Side-chain changes in a minibinder against DrrA

The binder covered a largely hydrophobic patch of DrrA, the daunorubicin/doxorubicin resistance ATP-binding protein, formed by helices, a strand and nearby loops and bordered by arginines. All structures and effects described here came from computational prediction, and none was measured.

Target sequence: MAHDPEPRDQFPPATPGTTGALDAPGHPEASAPTAPVLAPAAPPAPATQGPAAPALSVRGLWKKFGEKIAVAGIDLDVPAGSFYGLVGPNGAGKTTALSMATGLLRPDFGTVHVHGLDLWANPLEGKRMLGILPDGVRLFDRLTGAQLITYAGLLRGMDRQTVAERTADLLEALGLAADANTFVVDYSAGMTKKIALASALIHAPSLLVLDEPFEAVDPVSAANIREILNGYVASGGTVIVSSHVMDLVQRMCDHVAVIAGGHVLAAGTVDEVRAGQSLEDRFVDLVGGRHTTEGLSWLRTS

Starting binder, 77 residues: DDDDDDEEVDEIFDFLEERIKELAKKAKNADEEESKDLKEDAQSLLLFVRVSPNEKYEKQFNKMIKRLEKILAKLDQ

Predicted starting complex, target first:
């Protein structure tokens, strides 16, 4: 169990609370990894100009609630400028991982960097770069749509004129200008998601983190949200979406990480991870494969 | 100007404080399904408070964060 940090293909010395992460020579060039692994240390000679830091980099991210381990040592890199999906069933650890990655929930172990900045050591500066769309919006029942966006901007210390101008722009882009002074409690689920997205965008973040942004959303609103997100990425932004709907992520994201049981099972480009299958079929294979149905031969029709 | 901004932010804090009070009250006697919903509400409100850091209001934010964290801890029981 315990490992010497000197060997090139070694494990970390201990799972919780250990900072002995390993660097290994060589880079994986395989098309699609089937499961994430920590690479042993021994980097190649540094290039004169390296790639930009990932928009998000998490290492050894761990969280336990009582006896339940919700996130069990996640490593993940989200390339800057990507549309990145975090997929898995409900209860897989997606919301917990995203909460830790955005400074909302302190991890028990591990590190989080946003565009190279250690988020938990620099929370103010890190949070300026982050826009977060939460899964719940019930706290908004006594605000108009315009008030919600305005409050998000003012609480971030933005000046009133900038907030007013961007609020109007966001409402127009989301097709909500006519509903700006309607209370959010009277919004459809799609309108509610749109206004929450606007509040996450008001400060012009470089990394947008969306927890189940399409759940219970009508197709027209979902198309508008996707259009806004695609434009945001095309302009240089980075998006992370969580979803339990693998087909949705396959259609819309360029990268994906598959999470189950608090672990990342595979991560990479969507094509690498799906490995010639649908992402859903790939997920079933990763979770433990398919169970035989030969014991159910009695279901055969005559 | 600054006076108008401060007054509007005070209204935002009053709104947030009232929501926190409601969550605390409901959390005292929540059953398992209620606890799940209240946890989501508390986490969303904690999100709203935590993503808005600035030095001018740091004490108010830290107070709200602490109360919300207590509510969440209670709901995990």
């Amino acid at each position: 169990m315990a490992h010497d940090p000197e060997p090139r293909d070694q494990f970390p010395p201990a799972t919780p609370g250990t900072t002995g992460a390993l660097d290994a020579p060589g880079h994986p060039e395989a098309s699609a990894p089937t499961a994430p692994v920590l690479a042993p240390a021994a980097p190649p000679a540094p290039a004169t100009q390296g790639p930009a830091a990932p928009a998000l980099s998490v290492r050894g991210l761990w969280k336990k609630f009582g006896e339940k381990i919700a996130v069990a040592g996640i490593d993940l890199d989200v390339p800057a400028g990507s549309f990145y999906g975090l997929v898995g069933p409900n209860g897989a650890g997606k919301t917990t991982a995203l909460s830790m990655a955005t400074g909302l929930l302190r991890p028990d172990f591990g590190t989080v960097h946003v565009h190279g900045l250690d988020l938990w050591a620099n929370p103010l500066e890190g949070k300026r770069m982050l826009g977060i769309l939460p899964d719940g919006v019930r706290l908004f029942d006594r605000l108009t749509g315009a008030q919600l966006i305005t409050y998000a901007g003012l609480l971030r210390g933005m000046d009133r004129q900038t907030v007013a101008e961007r609020t109007a722009d966001l409402l127009e882009a989301l097709g909500l200008a006519a509903d700006a002074n309607t209370f959010v409690v009277d919004y459809s689920a799609g309108m509610t998601k749109k206004i929450a997205l606007a509040s996450a965008l008001i400060h012009a973040p470089s990394l947008l983190v969306l927890d189940e942004p399409f759940e219970a959303v009508d197709p027209v609103s979902a198309a508008n949200i996707r259009e806004i997100l695609n434009g945001y990425v095309a302009s240089g932004g980075t998006v992370i979406v969580s979803s339990h709907v693998m087909d949705l992520v396959q259609r819309m994201c360029d990268h994906v990480a598959v999470i189950a049981g608090g672990h990342v099972l595979a991560a990479g480009t969507v094509d690498e991870v799906r490995a010639g299958q649908s992402l859903e079929d790939r997920f079933v294979d990763l979770v433990g494969g398919r169970h035989t149905t030969e014991g159910l031969s009695w279901l055969r029709t005559s | 100007d600054d006076d108008d901004d401060d007054e509007e932010v005070d209204e935002i804090f009053d709104f947030l404080e009232e929501r926190i009070k409601e969550l605390a009250k409901k959390a005292k006697n929540a059953d398992e399904e209620e606890s799940k919903d209240l946890k989501e509400d508390a986490q969303s409100l904690l999100l709203f408070v935590r993503v808005s850091p600035n030095e001018k209001y740091e004490k108010q934010f830290n107070k709200m964060i602490k109360r919300l964290e207590k509510i969440l801890a209670k709901l995990d029981q």

The binder faced this patch mainly with its first two helices and the loop after the second. Each mutant was built on the best design so far and compared with it. Below, residues numbered up to 77 are the binder's unless marked otherwise, and higher numbers are the target's.

The first mutant carried lysine in place of Glu8, alanine in place of Leu45 and isoleucine in place of Leu46. Glu8, in the first helix, had rested on target Leu154, while in the second helix Leu45 had met Leu139 and Leu46 had grazed Leu104. With these changes, predicted binding stayed put, and they were not kept. Lys8 lay against Leu154 and Arg160, Ala45 still reached Leu139, and Ile46 made no lasting contact. The preserved packing may explain the tolerance.

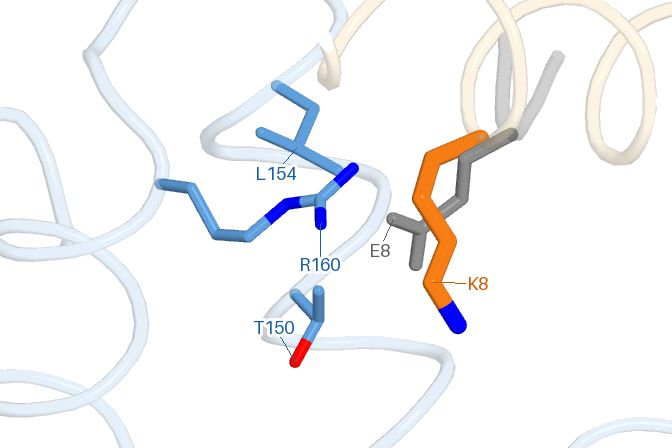
Lysine in place of Glu8 near target Thr150, Leu154 and Arg160, with the old side chain gray, the new one orange and target residues blue. The close-ups each come from a single predicted structure, whose polar contacts are dashed; a bond that most other predictions lack is treated as absent in the text.

Next came glutamate in place of Asp14, isoleucine in place of Glu40 and histidine in place of Ser52. Asp14 had been clear of the target, Glu40 had paired with Arg138 but lay near the like-charged Asp135, and Ser52, ending the second helix, had touched Leu155. The combination strengthened predicted binding and became the best design so far. Glu14 stayed clear, Ile40 packed against Arg138, and His52 reached Ala152 as well as Leu155. Elsewhere, Leu16 met Phe140, and Ser44 moved its hydrogen bond from the backbone of Gly136 to that of Arg138. Relief of charge repulsion and fuller packing could both have helped.

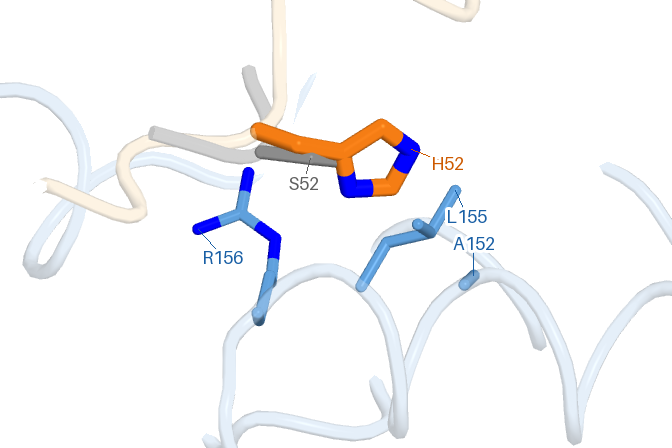
Histidine in place of Ser52, with target Ala152, Leu155 and Arg156.

Valine in place of Glu22 was combined with asparagine in place of Asp37. Glu22 had no steady partner in this design, whereas Asp37, in the second helix, formed a salt bridge with target Arg138. When both were introduced, the model showed looser binding, and the pair was dropped. Neither new residue engaged the target. The lost bridge was a possible cause, although the valine might instead have cost helix stability.

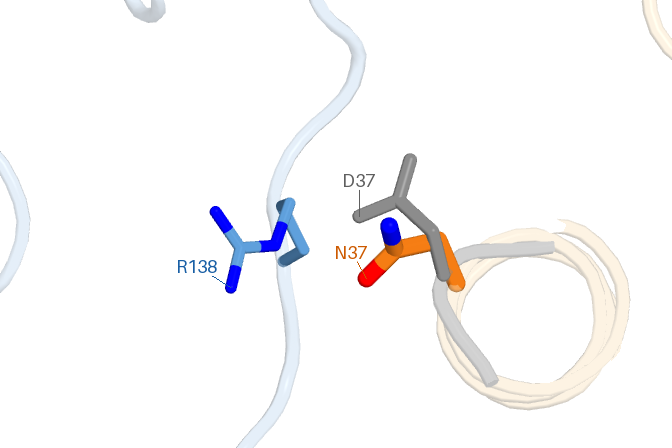
Asparagine in place of Asp37, with target Arg138.

Another mutant had arginine in place of Asp4, tryptophan in place of Glu8 and valine in place of Phe48. Asp4 had been free of the target, Glu8 had paired with Arg160, and Phe48, in the second helix, had sat against Phe140 and Leu155. For this variant, binding was expected to decrease greatly, and it was discarded. The binder shifted, with Arg4 brushing Arg160, Trp8 lying on Leu154 and Arg160, and Val48 scarcely reaching Leu155. Removing a large ring from the hydrophobic center seemed the likeliest cause, though the lost salt bridge and added positive charge may have contributed.

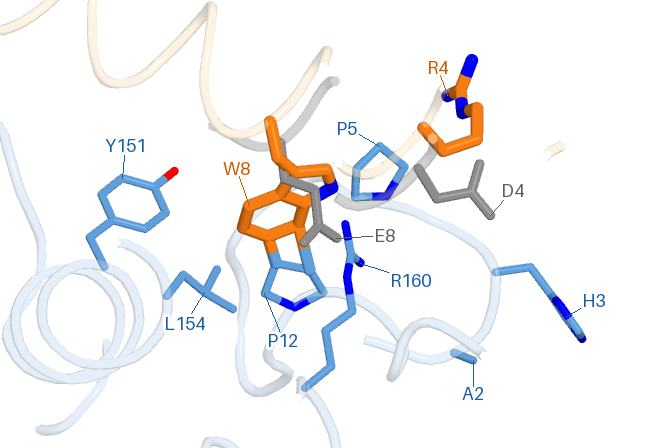
Tryptophan in place of Glu8 and arginine in place of Asp4, with target residues including Tyr151, Leu154 and Arg160.

Lysine in place of Arg19, glycine in place of Asp41 and phenylalanine in place of Leu47 followed. Arg19 had skimmed target Phe140, Asp41 had bridged to Arg138, and Leu47 had packed against Leu104 and Pro134. These changes probably left the binder holding just as tightly, according to the prediction, and were not retained. Lys19 rested on Phe140, Gly41 gave up the bridge, and Phe47 extended to Ile132 and Val137. Broader hydrophobic contact may have offset the lost ion pair, or neither mattered much.

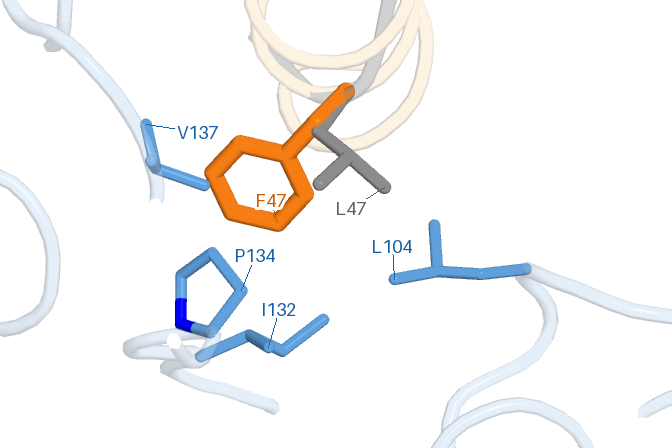
Phenylalanine in place of Leu47, with target Leu104, Ile132, Pro134 and Val137.

The next mutant put lysine in place of Asp37, the partner of target Arg138, and leucine in place of Arg50. Arg50 had packed on Leu104, hydrogen-bonded to its backbone, and bonded to Lys127 through its own backbone. The pair made modelled binding essentially no different and was set aside. Leu50 preserved the packing and the Lys127 bond, while Lys37 had no steady partner. Even charge reversal at position 37 was tolerated here, which weakened the salt-bridge explanation for the asparagine mutant.

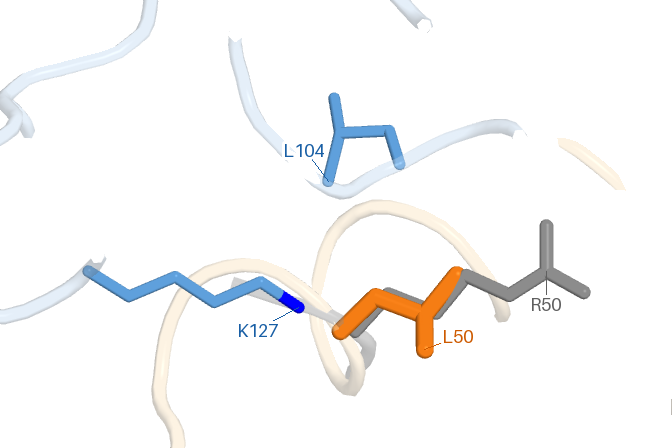
Leucine in place of Arg50, with target Leu104 and Lys127.

Valine in place of Leu16, which had touched target Phe140 from the first helix, was tested with phenylalanine in place of Arg50, the neighbor of Leu104 and Lys127. With these changes, predicted binding went down sharply, and both were rejected. Val16 lost the target, and in a shifted pose Phe50 lay against Leu104, Lys127 and Ile132, while Val51 lost Ile132. The ring may have crowded out its neighbor, or the shorter valine may have left a gap.

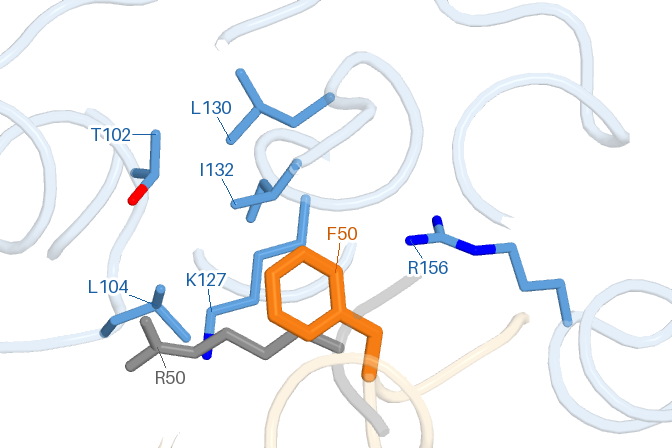
Phenylalanine in place of Arg50, with the old binder laid onto the new pose and target residues including Leu104, Lys127 and Ile132.

Near the end of the second helix, isoleucine in place of Val51 was paired with valine in place of Pro53. Val51 had touched target Leu104 and Ile132 and bonded through its backbone to Arg156, and Pro53 had rested on Leu124 and Lys127. This pair greatly strengthened predicted binding, giving a new best design so far. Ile51 kept those contacts and added Pro134, Val53 kept the proline's partners, and the binder resettled with Val9 against Leu154. The larger isoleucine plausibly filled the hydrophobic hollow better, and removing proline may have let the loop relax, but the two were not tested apart.

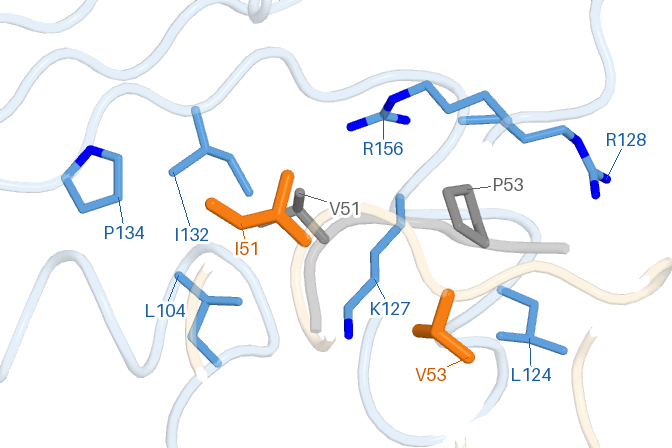
Isoleucine in place of Val51 and valine in place of Pro53, with target residues including Leu104, Leu124, Lys127, Ile132 and Pro134.

Leucine in place of Val49 and leucine in place of Met64, in the second and third helices, altered residues with no steady target contact. When they were introduced, the model showed tighter binding, and this became the best design so far. Neither leucine engaged the target, so direct contacts did not explain the gain. The pose shifted, however, bringing Leu16 and Tyr57 onto Leu155 and Glu58 onto Leu124, perhaps through repacking within the binder.

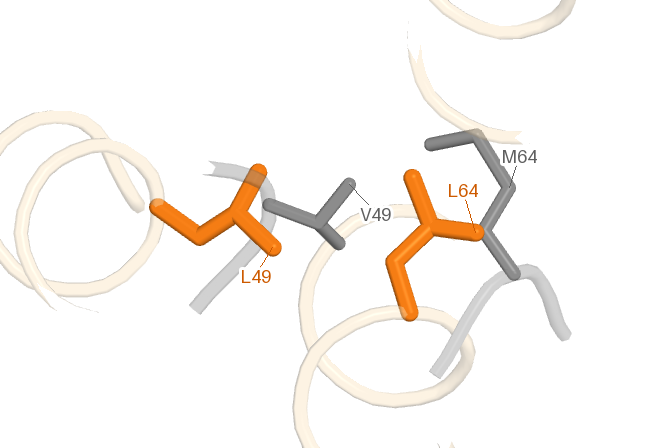
Leucine in place of both Val49 and Met64, with no target residue close enough to be drawn.

Leucine in place of Arg50 returned, now with aspartate in place of Phe61. Arg50 had bonded to target Lys127 through its backbone, and Phe61, in the third helix, had packed against Leu155. Binding of this variant was expected to fall far below the best design so far, and it was discarded. Leu50 kept its bond and touched Leu104, and Asp61 paired with Lys127, but the pose moved and Phe15, Leu16 and Ser44 lost interactions. Because Leu50 had been tolerated earlier, the likelier cause was a charge replacing a ring at a hydrophobic site.

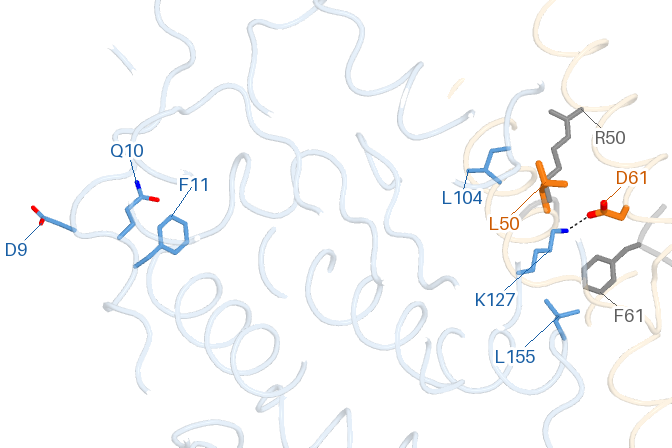
Leucine in place of Arg50 and aspartate in place of Phe61, with target residues including Leu104, Lys127 and Leu155.

In the loop, lysine in place of Asn54 accompanied leucine in place of Tyr57. Asn54 had hydrogen-bonded to the backbone of target Leu155 and packed on Arg156, and Tyr57 had leaned on Leu155. The predictions suggested that this left the binder holding less tightly, so neither change was kept. Lys54 made a backbone bond with Leu155 and touched Arg156 and Gly157. Leu57 still met Leu155, but Phe13 and Leu16 no longer did. Positive charge near target arginines, or the missing ring, may have been responsible.

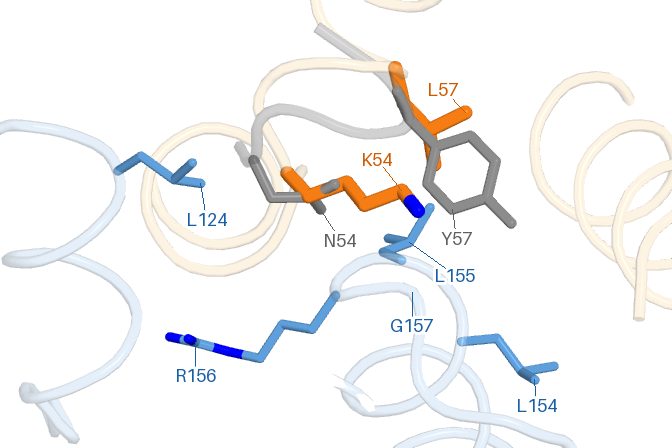
Lysine in place of Asn54 and leucine in place of Tyr57, with target residues including Leu155, Arg156 and Gly157.

Isoleucine in place of Leu47, which had touched target Leu104 and Pro134, was joined by aspartate in place of Asn54, the partner of Leu155 and Arg156. The two made predicted binding no different and were not adopted. Ile47 traded Leu104 for Val137, and Asp54 traded the Leu155 hydrogen bond for a salt bridge with Arg128. These looked like even exchanges.

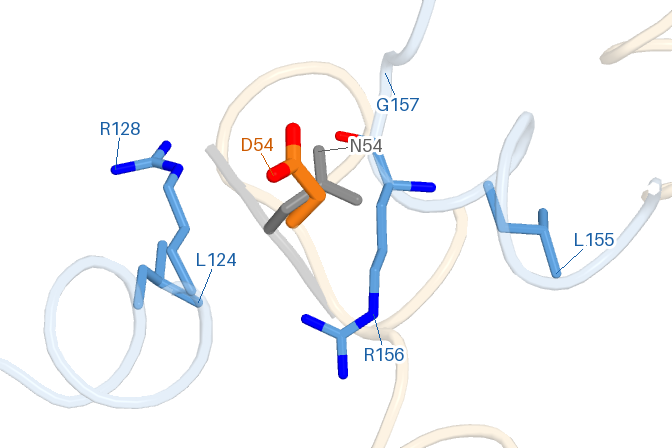
Aspartate in place of Asn54, with target residues including Arg128, Leu155 and Arg156.

Aspartate in place of Asn54 was also tried with phenylalanine in place of Tyr57, both original residues having contacted target Leu155. With these changes, computed binding stayed put, and the best design so far stood. Asp54 again paired with Arg128, this time also making a backbone bond with Leu155, and Phe57 still rested on Leu155. The tyrosine hydroxyl appeared dispensable.

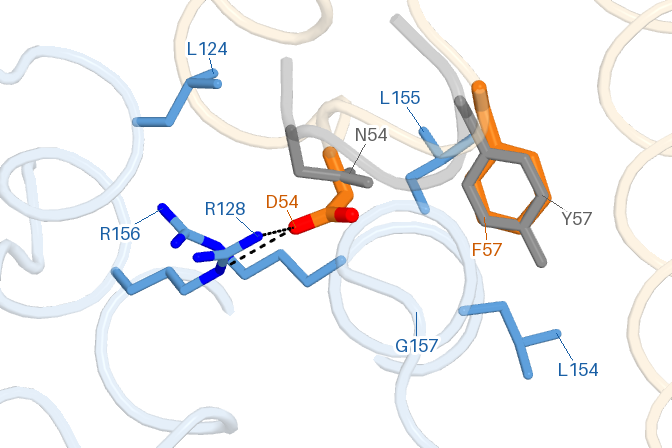
Aspartate in place of Asn54 and phenylalanine in place of Tyr57, with target residues including Arg128, Leu155 and Arg156.

A further mutant had tyrosine in place of Asp37, which had bridged to target Arg138, and methionine in place of Lys39, which had no steady partner. It weakened predicted binding and was dropped. Tyr37 only grazed Arg138, and Met39 stayed off the target. Since lysine at position 37 had also broken the bridge without evident cost, the contacts did not clearly explain the decline.

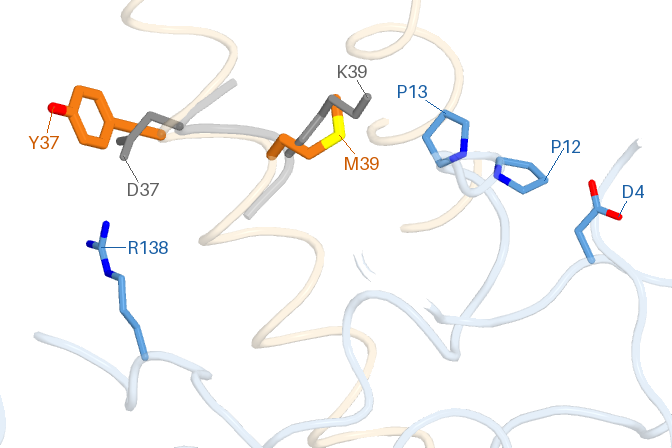
Tyrosine in place of Asp37 and methionine in place of Lys39, with target residues including Arg138.

In the first helix, phenylalanine in place of Leu16 came with glutamate in place of Arg19. Leu16 had packed on target Phe140 and Leu155, and Arg19 had sat near the like-charged Arg142. On introducing both, the model showed steady binding, and they were not kept. Phe16 met Phe140 and Tyr151, suggesting room for another large hydrophobic side chain. Glu19 hardly reached Arg142, which may be why the complementary charge brought no evident gain.

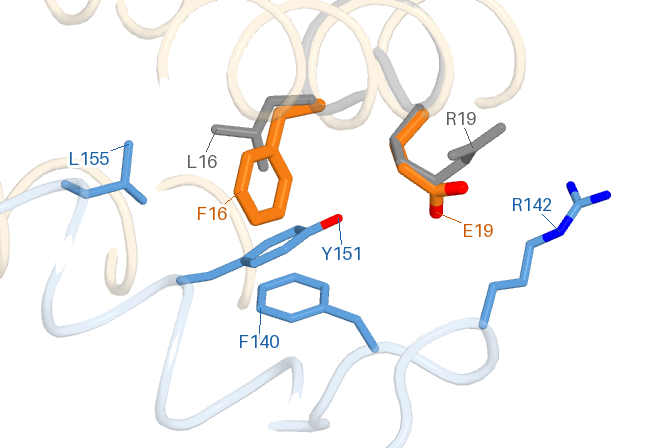
Phenylalanine in place of Leu16 and glutamate in place of Arg19, with target Phe140, Arg142, Tyr151 and Leu155.

Aspartate in place of Ser44 was combined with glutamate in place of Lys56. Ser44 had nestled against target Arg138 and hydrogen-bonded to its backbone, while Lys56 had brushed Gly157. For this variant, binding was expected to decrease greatly, and it was rejected. Asp44 only skimmed Gly136, Val137 and Arg138, whereas Glu56 brushed Gly157 as before. The serine change was the likelier cause, since a carboxylate cannot donate a hydrogen bond to a backbone carbonyl as a hydroxyl can.

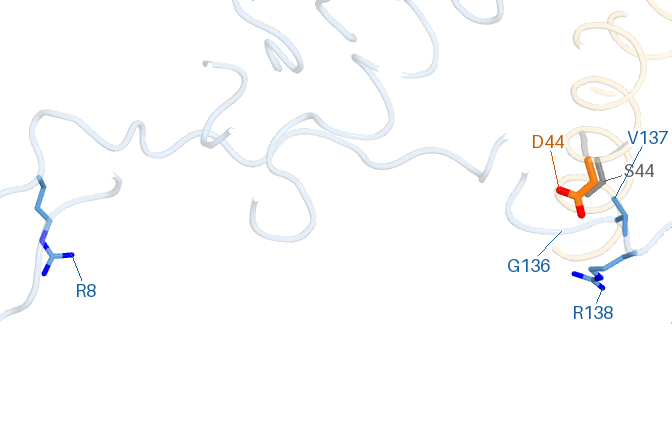
Aspartate in place of Ser44, with target residues including Gly136, Val137 and Arg138.

The best design overall was the one that introduced Leu49 and Leu64, and it also carried Glu14, Ile40, Ile51, His52 and Val53. It was predicted to bind far better than the start, with a confidently modelled interface.

Final binder: DDDDDDEEVDEIFEFLEERIKELAKKAKNADEEESKDLKIDAQSLLLFLRIHVNEKYEKQFNKLIKRLEKILAKLDQ

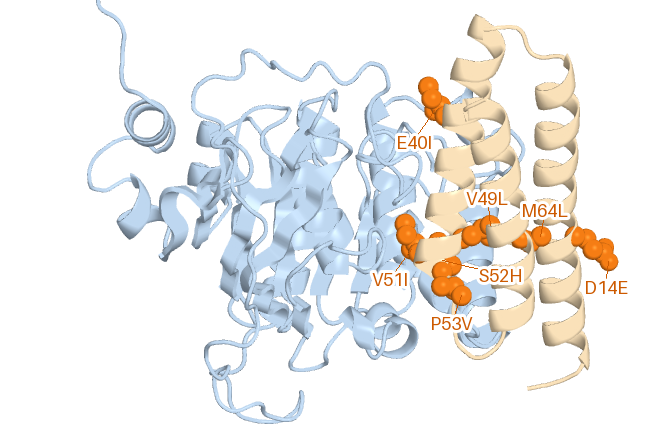
The whole final complex, with the target pale blue, the binder pale orange and side chains that differ from the start as orange spheres.

Although no change was tested alone, the predictions favored broad hydrophobic cover of target Phe140, Tyr151, Leu154 and Leu155, supplied by binder Ile12, Phe13, Phe15, a large side chain at 16 and rings at 48, 57 and 61. They favored isoleucine at 51 against Leu104, Ile132 and Pro134, followed by histidine and valine, with leucines at 49 and 64 away from the interface. Position 47 accepted several large hydrophobic residues, and 54 accepted asparagine or aspartate. Beside target Arg138 they favored isoleucine at 40 and a small hydrogen-bond donor at 44, while new salt bridges at the rim brought no clear gain. They disfavored mutants with valine at 16 or 48, aspartate at 44 or 61, phenylalanine at 50, lysine at 54, or asparagine or tyrosine at 37.